Thioredoxin is a small redox protein that reduces disulfide bonds in other proteins. Our target is a bacterial one, and the binder is an 84-residue minibinder.

The target sequence: MAKPVTITDENFETEVLNSDKPVLIDFWAEWCGPCKAIAPAIEELAEEFEGKVKVGKLDVDNNQKIPIQYGIRSIPTLLFFKNGTVVDTIIGAVPKQQIKSKLEELVSG

The starting binder: MLEKFEFTLPNNIKLIAEVYDLDDGLYVHFNLEYDPDLEVDVEDLIEQIKEIEELQEYLKDEYEIKIWRPSKEFVDIDFKREYQ

A model of the two together, with the target as the first chain:
Amino acid sequence: MAKPVTITDENFETEVLNSDKPVLIDFWAEWCGPCKAIAPAIEELAEEFEGKVKVGKLDVDNNQKIPIQYGIRSIPTLLFFKNGTVVDTIIGAVPKQQIKSKLEELVSG
Amino acid sequence: MLEKFEFTLPNNIKLIAEVYDLDDGLYVHFNLEYDPDLEVDVEDLIEQIKEIEELQEYLKDEYEIKIWRPSKEFVDIDFKREYQ
């Protein structure tokens, strides 16, 4: 079973910037309703895109450096990385299919 | 998402409220945006939110409130009421 990778301020360079695959990062917190609402979709997509996209989650309550660096201003926020750079963003809770469509673009691009 | 509301509060504070009825509770998520030069008291914002008539059914009981303020012009305020 593929699960999202836990991304932290400490492992961000290795897991995201140096990844040989595109990366989706879900910026979230336990207290955040919309974050919890999309969490099942993120889990499903991590499994569906195993081997094609690294799906990660970063908890903003416990990691402050990366959210500030990337200007995260509300949660949930999804950042789509390719070759160490942000190529797309989704702000707020959206249906799984909308996230999936962007992941398909990320893989095919 | 059960319901979504958009309001403008005094001083042109933009507010988006989203209600989520999840397995473990009712969550009302508020995202507010305002002028970075505006001096904002988050407790005052919470009191204004509690007075919004359209939200009374969701906010009338016991709840836990969490605040996340990533910058001078944005704040997330989350109300949670656990079921049972």

The site centers on the target's Trp31 and Cys32 and the helix that follows, with Gly33, Pro34, Lys36 and Ala37. It also takes in Val60, Pro67, Ala93 and a loop running from Ile72 to Ile75. The binder meets this surface mainly with side chains from its beta strands.

Every structure and outcome here comes from computer prediction, and none from an experiment. Each mutant is compared with its parent, the best design up to that point.

## Glutamate at 78

The binder's Asp78, on strand 5, rests against the target's Trp31. True or false: D78E is predicted to cost the binder some of its binding?

False; predicted binding is retained, and the parent stays. Glu78 keeps the Trp31 contact, reaches the target's Cys32 and hydrogen bonds to the Gly33 backbone. The site seems to accommodate a longer acid without rewarding it.

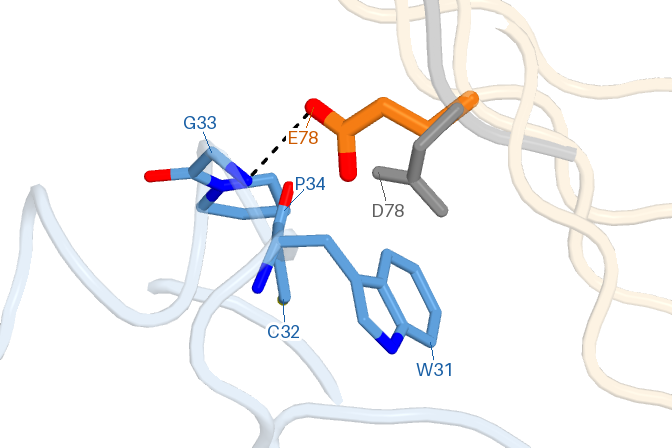
D78E beside the target's Trp31, Cys32, Gly33 and Pro34, with the old side chain gray, the new one orange and target residues blue. Dashes in these pictures mark polar contacts in a single prediction; only those that persist from model to model count as bonds in the text.

## Positions 34 and 82

Neither the binder's Tyr34, in a loop, nor its Glu82, on strand 5, steadily touches the target. Is Y34W with E82P deleterious to predicted binding?

No, the pair is neutral and is not kept. Both new residues stay off the target. The binder's Glu64 and Lys80 gain contact with the target's Trp31, while Trp68 loses it and Pro70 leaves the target's Arg73. These changes may simply cancel.

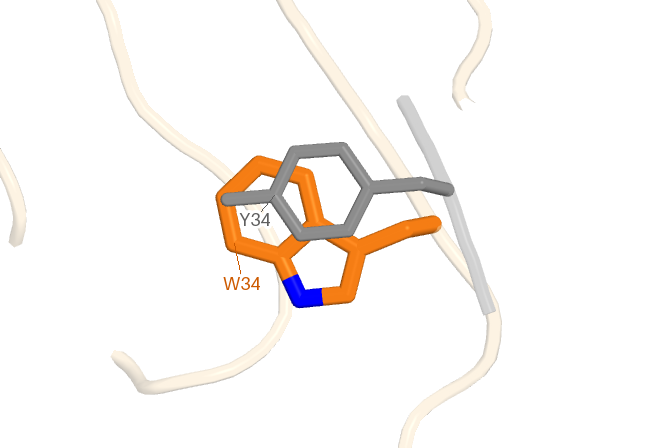
Y34W, with no target residue close enough to draw.

## A pair on strand 4

The binder's Lys66 lies against the target's Trp31, while Trp68 touches Trp31, Val60 and the loop from Ile72 to Ile75. What is the verdict on K66L with W68M?

Strongly detrimental to predicted binding, with no dependable model of the complex. Flexible methionine is probably a poor substitute for a broad tryptophan ring, though the loss of Lys66 could also contribute.

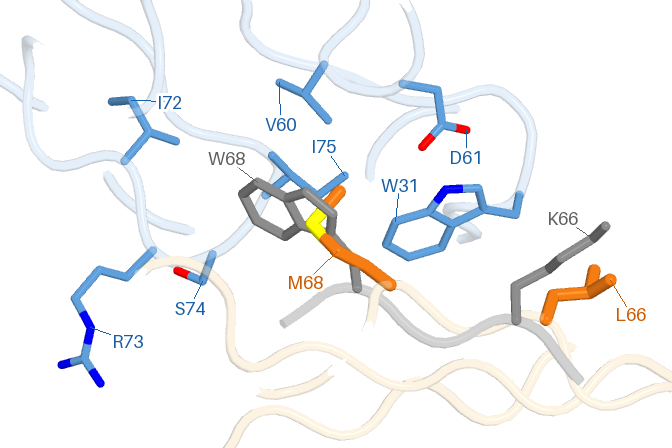
W68M and K66L, with the target's Trp31, Val60, Asp61 and Ile72 to Ile75.

## Aspartate at 70

Pro70, in a binder loop, sits against the target's Arg73. Would P70D leave the binder binding any differently?

Yes, it is predicted to bind more weakly. Asp70 forms no salt bridge with the arginine, nor any other lasting contact. The binder's Asp78 gains a hydrogen bond to the target's Gly33 backbone, but Leu22 leaves the target's Lys36. Proline may supply both a packing surface and a stiffer loop.

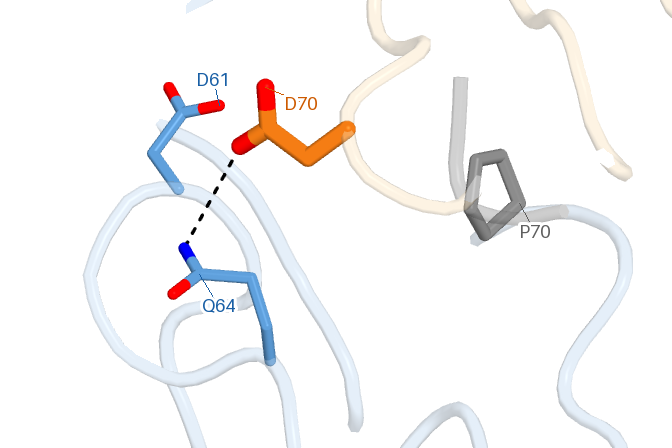
P70D near the target's Asp61 and Gln64, with the old binder laid onto the new pose.

## Arginine at 20

The binder's Tyr20, on strand 2, covers the target's Gly33, Pro34 and Ala37. True or false: the Y20R mutant is predicted to bind less tightly than the parent?

True, and by a wide margin; the binder can no longer be placed with confidence. These small, nonpolar target residues likely suit a flat ring and offer little to compensate a buried charge.

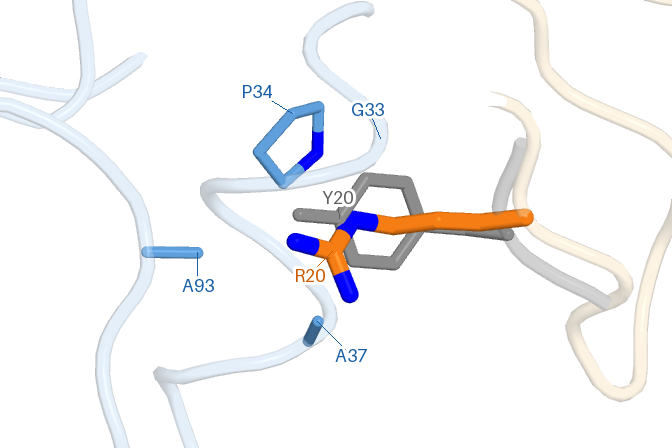
Y20R with the target's Gly33, Pro34, Ala37 and Ala93.

## Leucine at 78

Back to the binder's Asp78, which leans on the target's Trp31. Does D78L gain or lose predicted affinity?

It loses a great deal, and no convincing complex emerges. Leucine might look like a natural partner for tryptophan, but the target's Gly33 backbone is also close. Aspartate and glutamate can accept a hydrogen bond there, whereas leucine may bury that polar group without a partner.

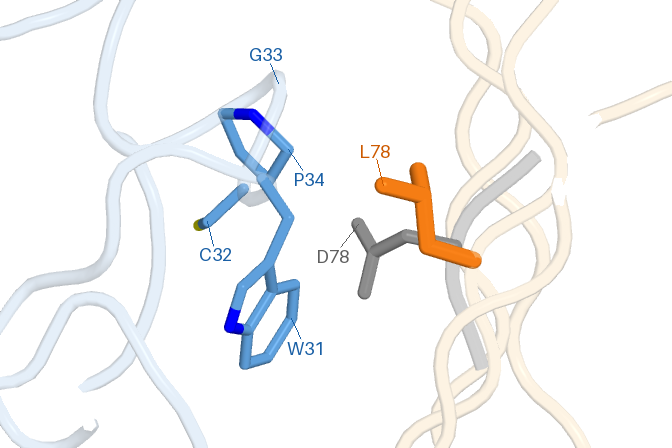
D78L with the target's Trp31, Cys32, Gly33 and Pro34.

## Positions 22 and 29

The binder's Leu22, on strand 2, touches the target's Gly33, Lys36 and Ala37. Its His29, on strand 3, meets Pro34 and hydrogen bonds to the Ile75 backbone. True or false: L22E with H29Y would cost predicted binding?

True, the loss is large, and the binding mode becomes uncertain. Glutamate may spoil a nonpolar contact, and tyrosine may be too long for histidine's hydrogen bond. Either or both could be responsible.

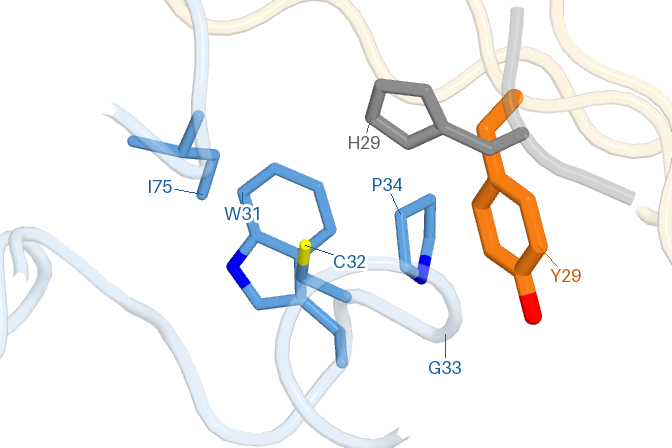
H29Y with the target's Trp31 to Pro34 and Ile75.

## Positions 67 and 73

The binder's Ile67, on strand 4, has no steady target contact, while its loop residue Glu73 forms a salt bridge with the target's Arg73. Is I67G with E73Q deleterious?

No, it is predicted to be advantageous, and this mutant becomes the parent. Gln73 gives up the salt bridge, and Gly67 just grazes the target's Trp31. The binder's Trp68 trades the target's Arg73 for Pro67, while Asp78 gains Cys32 and a hydrogen bond to the Gly33 backbone. The sheet may sit better, though this mutant alone cannot say which mutation helps.

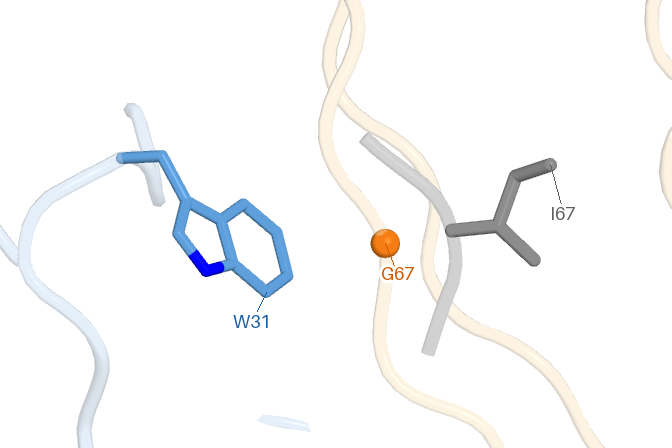
I67G beside the target's Trp31.

## Serine at 35

Asp35 lies in a binder loop and makes no regular contact with the target. The verdict on D35S?

Beneficial, according to the prediction, so it joins I67G and E73Q in the parent. Ser35 also stays clear of the target, and the contacts do not explain the gain.

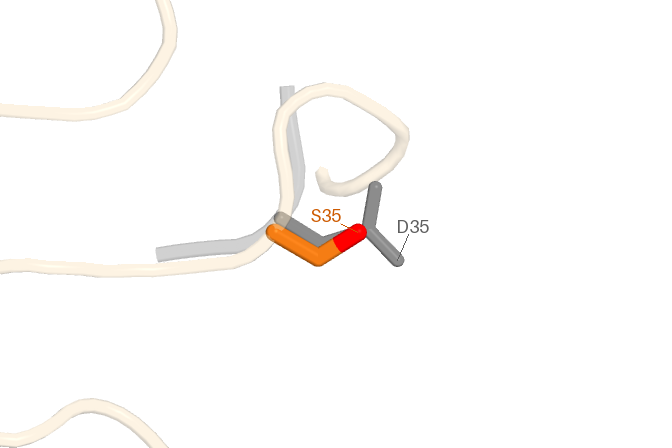
D35S, with no target residue near enough to show.

## A pair on strand 2

The binder's Glu18 has no steady partner on the target, while Tyr20 lies over Gly33, Pro34 and Ala37. Would E18P with Y20Q change how well it binds?

Yes, predicted binding is far weaker, with no reliable docking arrangement. Glutamine removes the ring, as arginine did, but proline also lacks the backbone NH that strands use to pair. The two effects cannot be separated.

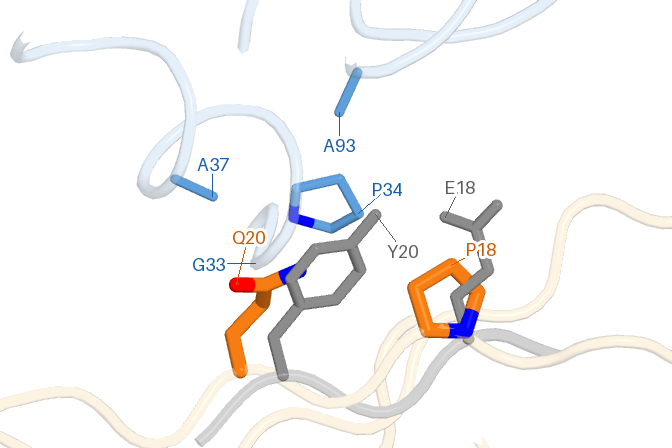
Y20Q and E18P, with the target's Gly33, Pro34, Ala37 and Ala93.

## Tyrosine at 74

The binder's Phe74, on strand 5, packs against the target's Arg73. True or false: the F74Y mutant is predicted to bind less tightly?

False; modelled binding is roughly equal, and the parent keeps phenylalanine. Tyr74 preserves the packing and adds a hydrogen bond to the arginine. That bond may do little more than replace one to water.

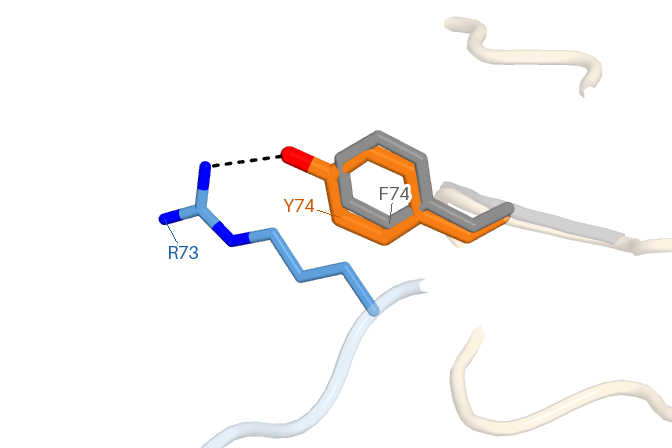
F74Y beside the target's Arg73.

## Lysine at 76

Asp76, on the binder's strand 5, touches the target's Ser74 and Ile75 and hydrogen bonds to the Ile75 backbone. Does D76K gain or lose affinity?

It loses predicted affinity heavily, and the model settles on no trustworthy pose. Lysine's side chain cannot accept a hydrogen bond as aspartate's does, and it is probably too long for such a close approach.

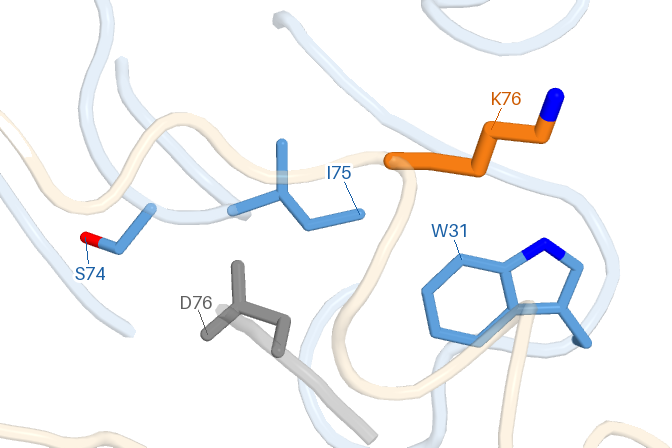
D76K laid onto the parent's pose, with the target's Trp31, Ser74 and Ile75.

## Serine at 67

The parent's Gly67 only brushes the target's Trp31. True or false: G67S would cost it some predicted binding?

False; it gains, and G67S is carried forward. Ser67 touches Trp31 just as lightly, while the binder's His29 picks up the target's Cys32. The benefit may be indirect, with serine steadying the strand better than flexible glycine while remaining small.

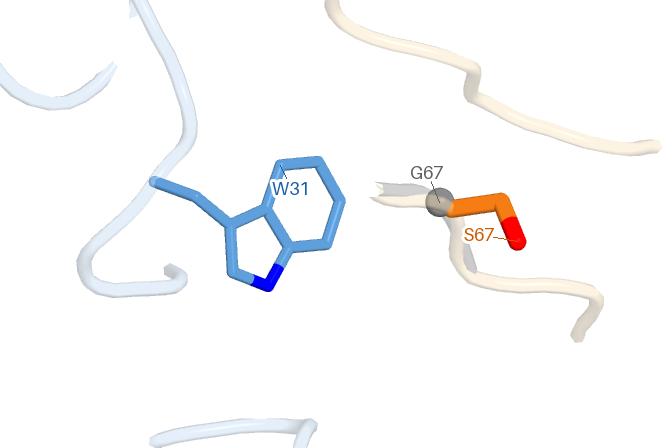
G67S beside the target's Trp31.

## Histidine at 74

The binder's Phe74 still lies against the target's Arg73. Is F74H deleterious?

Yes, predicted binding falls. His74 keeps the arginine contact, but the binder's His29, Trp68 and Asp76 lose their packing on the target's Cys32, Pro67 and Ile75, respectively. A smaller, more polar ring is likely a poorer partner for arginine's flat, charged tip.

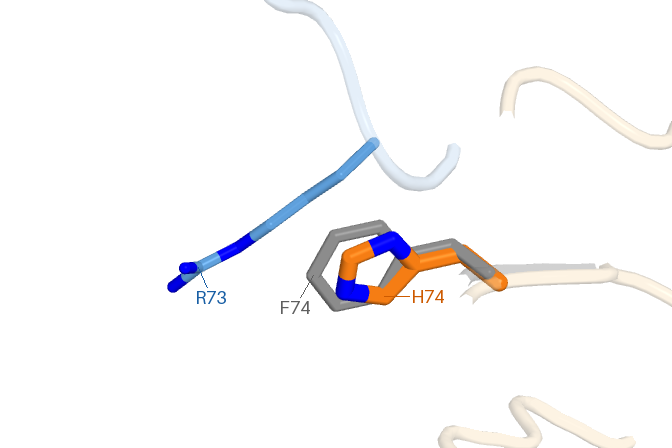
F74H beside the target's Arg73.

## Alanine at 74

Alanine removes the ring that the binder's Phe74 presents to the target's Arg73. What is the verdict on F74A?

Severely detrimental in the prediction. Ala74 hardly reaches the arginine, and the binder's His29 and Asp76 lose their packing on the target's Cys32 and Ile75. A new salt bridge from the binder's Glu33 to Arg73 apparently cannot replace the ring.

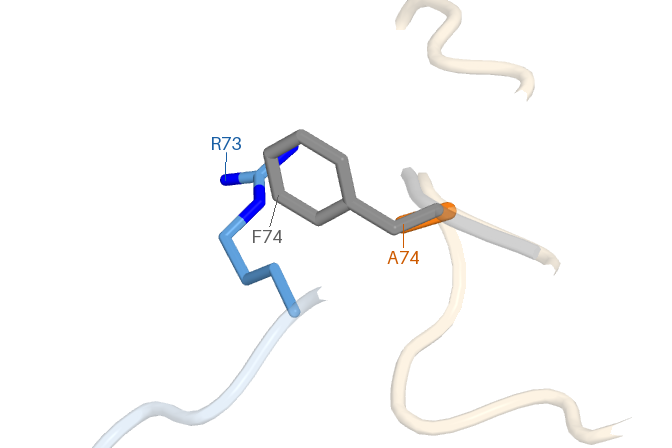
F74A with the target's Arg73.

## Lysine at 68

The parent's Trp68 touches the target's Trp31, Val60, Pro67, Ile72, Ser74 and Ile75. Would W68K leave it binding any differently?

Yes, it is expected to bind far more weakly. Lys68 finds no stable contact, and the binder shifts. Its Asn31 and Glu33 engage the target's Arg73 and its Tyr27 meets Trp31, but Leu22, Pro70 and Asp76 each lose packing. A charged chain seems unable to anchor in this mostly hydrophobic pocket.

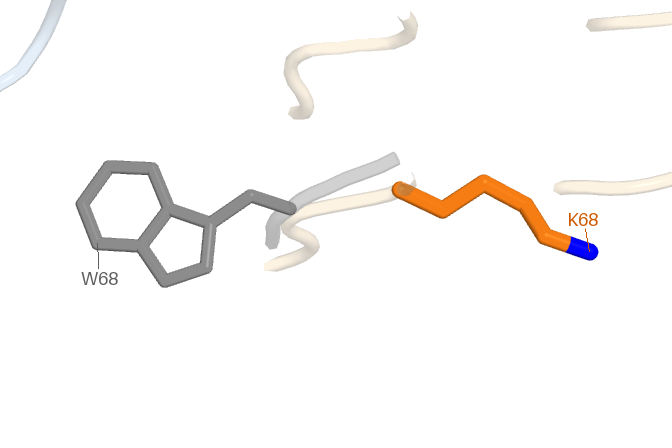
W68K with the old binder laid onto the new pose and no target residue close enough to draw.

## Leucine at 74

Leucine is hydrophobic like the binder's Phe74, which rests on the target's Arg73, but it is not aromatic. True or false: F74L is predicted to bind less tightly?

True, much less tightly. Leu74 fails to hold the arginine, which meets the binder's Val75 instead, and the same packing contacts disappear as with histidine. The series suggests that Arg73 wants a broad aromatic face, as in a cation–pi interaction.

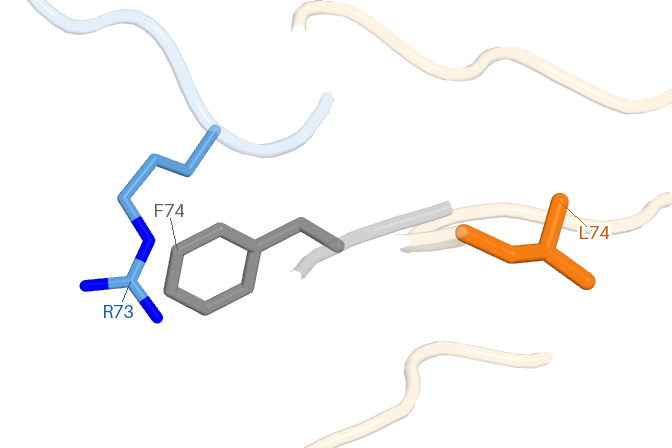
F74L with the target's Arg73.

## Leucine at 68

The binder's Trp68 spans the pocket between the target's Trp31, Val60, Pro67 and the Ile72 to Ile75 loop. Does W68L gain or lose affinity?

It loses much of its predicted affinity. Leu68 retains Trp31, Val60 and Ile75 but misses Pro67, Ile72 and Ser74. The binder's His29 also leaves the target's Cys32, though Asp24 gains a salt bridge to Lys36. The pocket appears to need size as well as hydrophobicity.

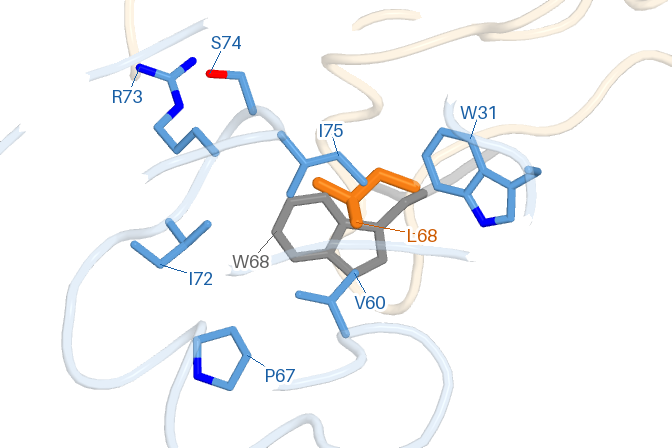
W68L with the target's Trp31, Val60, Pro67 and Ile72 to Ile75.

## Isoleucine at 67

The binder's Ser67 lightly touches the target's Trp31, and S67I restores the starting residue. True or false: this would cost predicted binding?

True, and the cost is large. Ile67 makes no steady contact. The binder's Tyr27 gains Trp31, but His29, Trp68 and Asp76 lose packing on the target's Cys32, Pro67 and Ile75. Bulk here may disturb how the neighboring Trp68 sits, which suggests that removing isoleucine contributed to the earlier gain from I67G with E73Q.

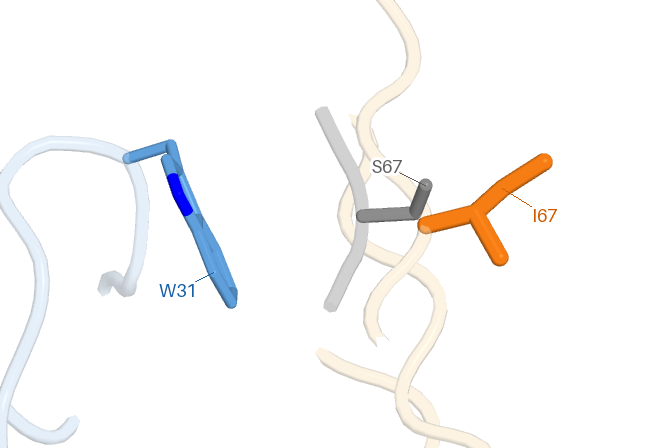
S67I with the target's Trp31.

## What this target wants

The best design carries D35S, I67S and E73Q. It is predicted to bind far better than the starting binder, with a confidently modelled interface.

Its sequence: MLEKFEFTLPNNIKLIAEVYDLDDGLYVHFNLEYSPDLEVDVEDLIEQIKEIEELQEYLKDEYEIKSWRPSKQFVDIDFKREYQ

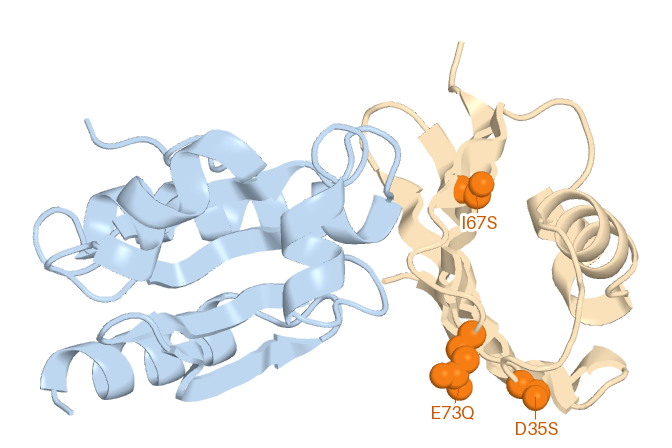
The final complex, with the target pale blue, the binder pale orange and the side chains that differ from the start as orange spheres.

The predictions favor aromatic rings at three binder positions: tryptophan at 68 to fill the pocket beside the target's Trp31, tyrosine at 20 over Gly33, Pro34 and Ala37, and phenylalanine or tyrosine at 74 against Arg73. They also favor acids that can hydrogen bond to the target's backbone, with aspartate at 76 for Ile75 and aspartate or glutamate at 78 for Gly33.

Around this core, the binder does better with Pro70, Ser35 and a small residue at 67, preferably serine. Its Leu22, Tyr27, His29 and Lys66 complete the interface, but none is tested alone.

The predictions argue against shrinking the rings, putting positive charge at 20, 68 or 76, leucine at 78 and isoleucine at 67. An extra hydrogen bond or salt bridge guarantees nothing. On this target, the modelled gains come from residues that touch it lightly or not at all, with the main anchors left in place.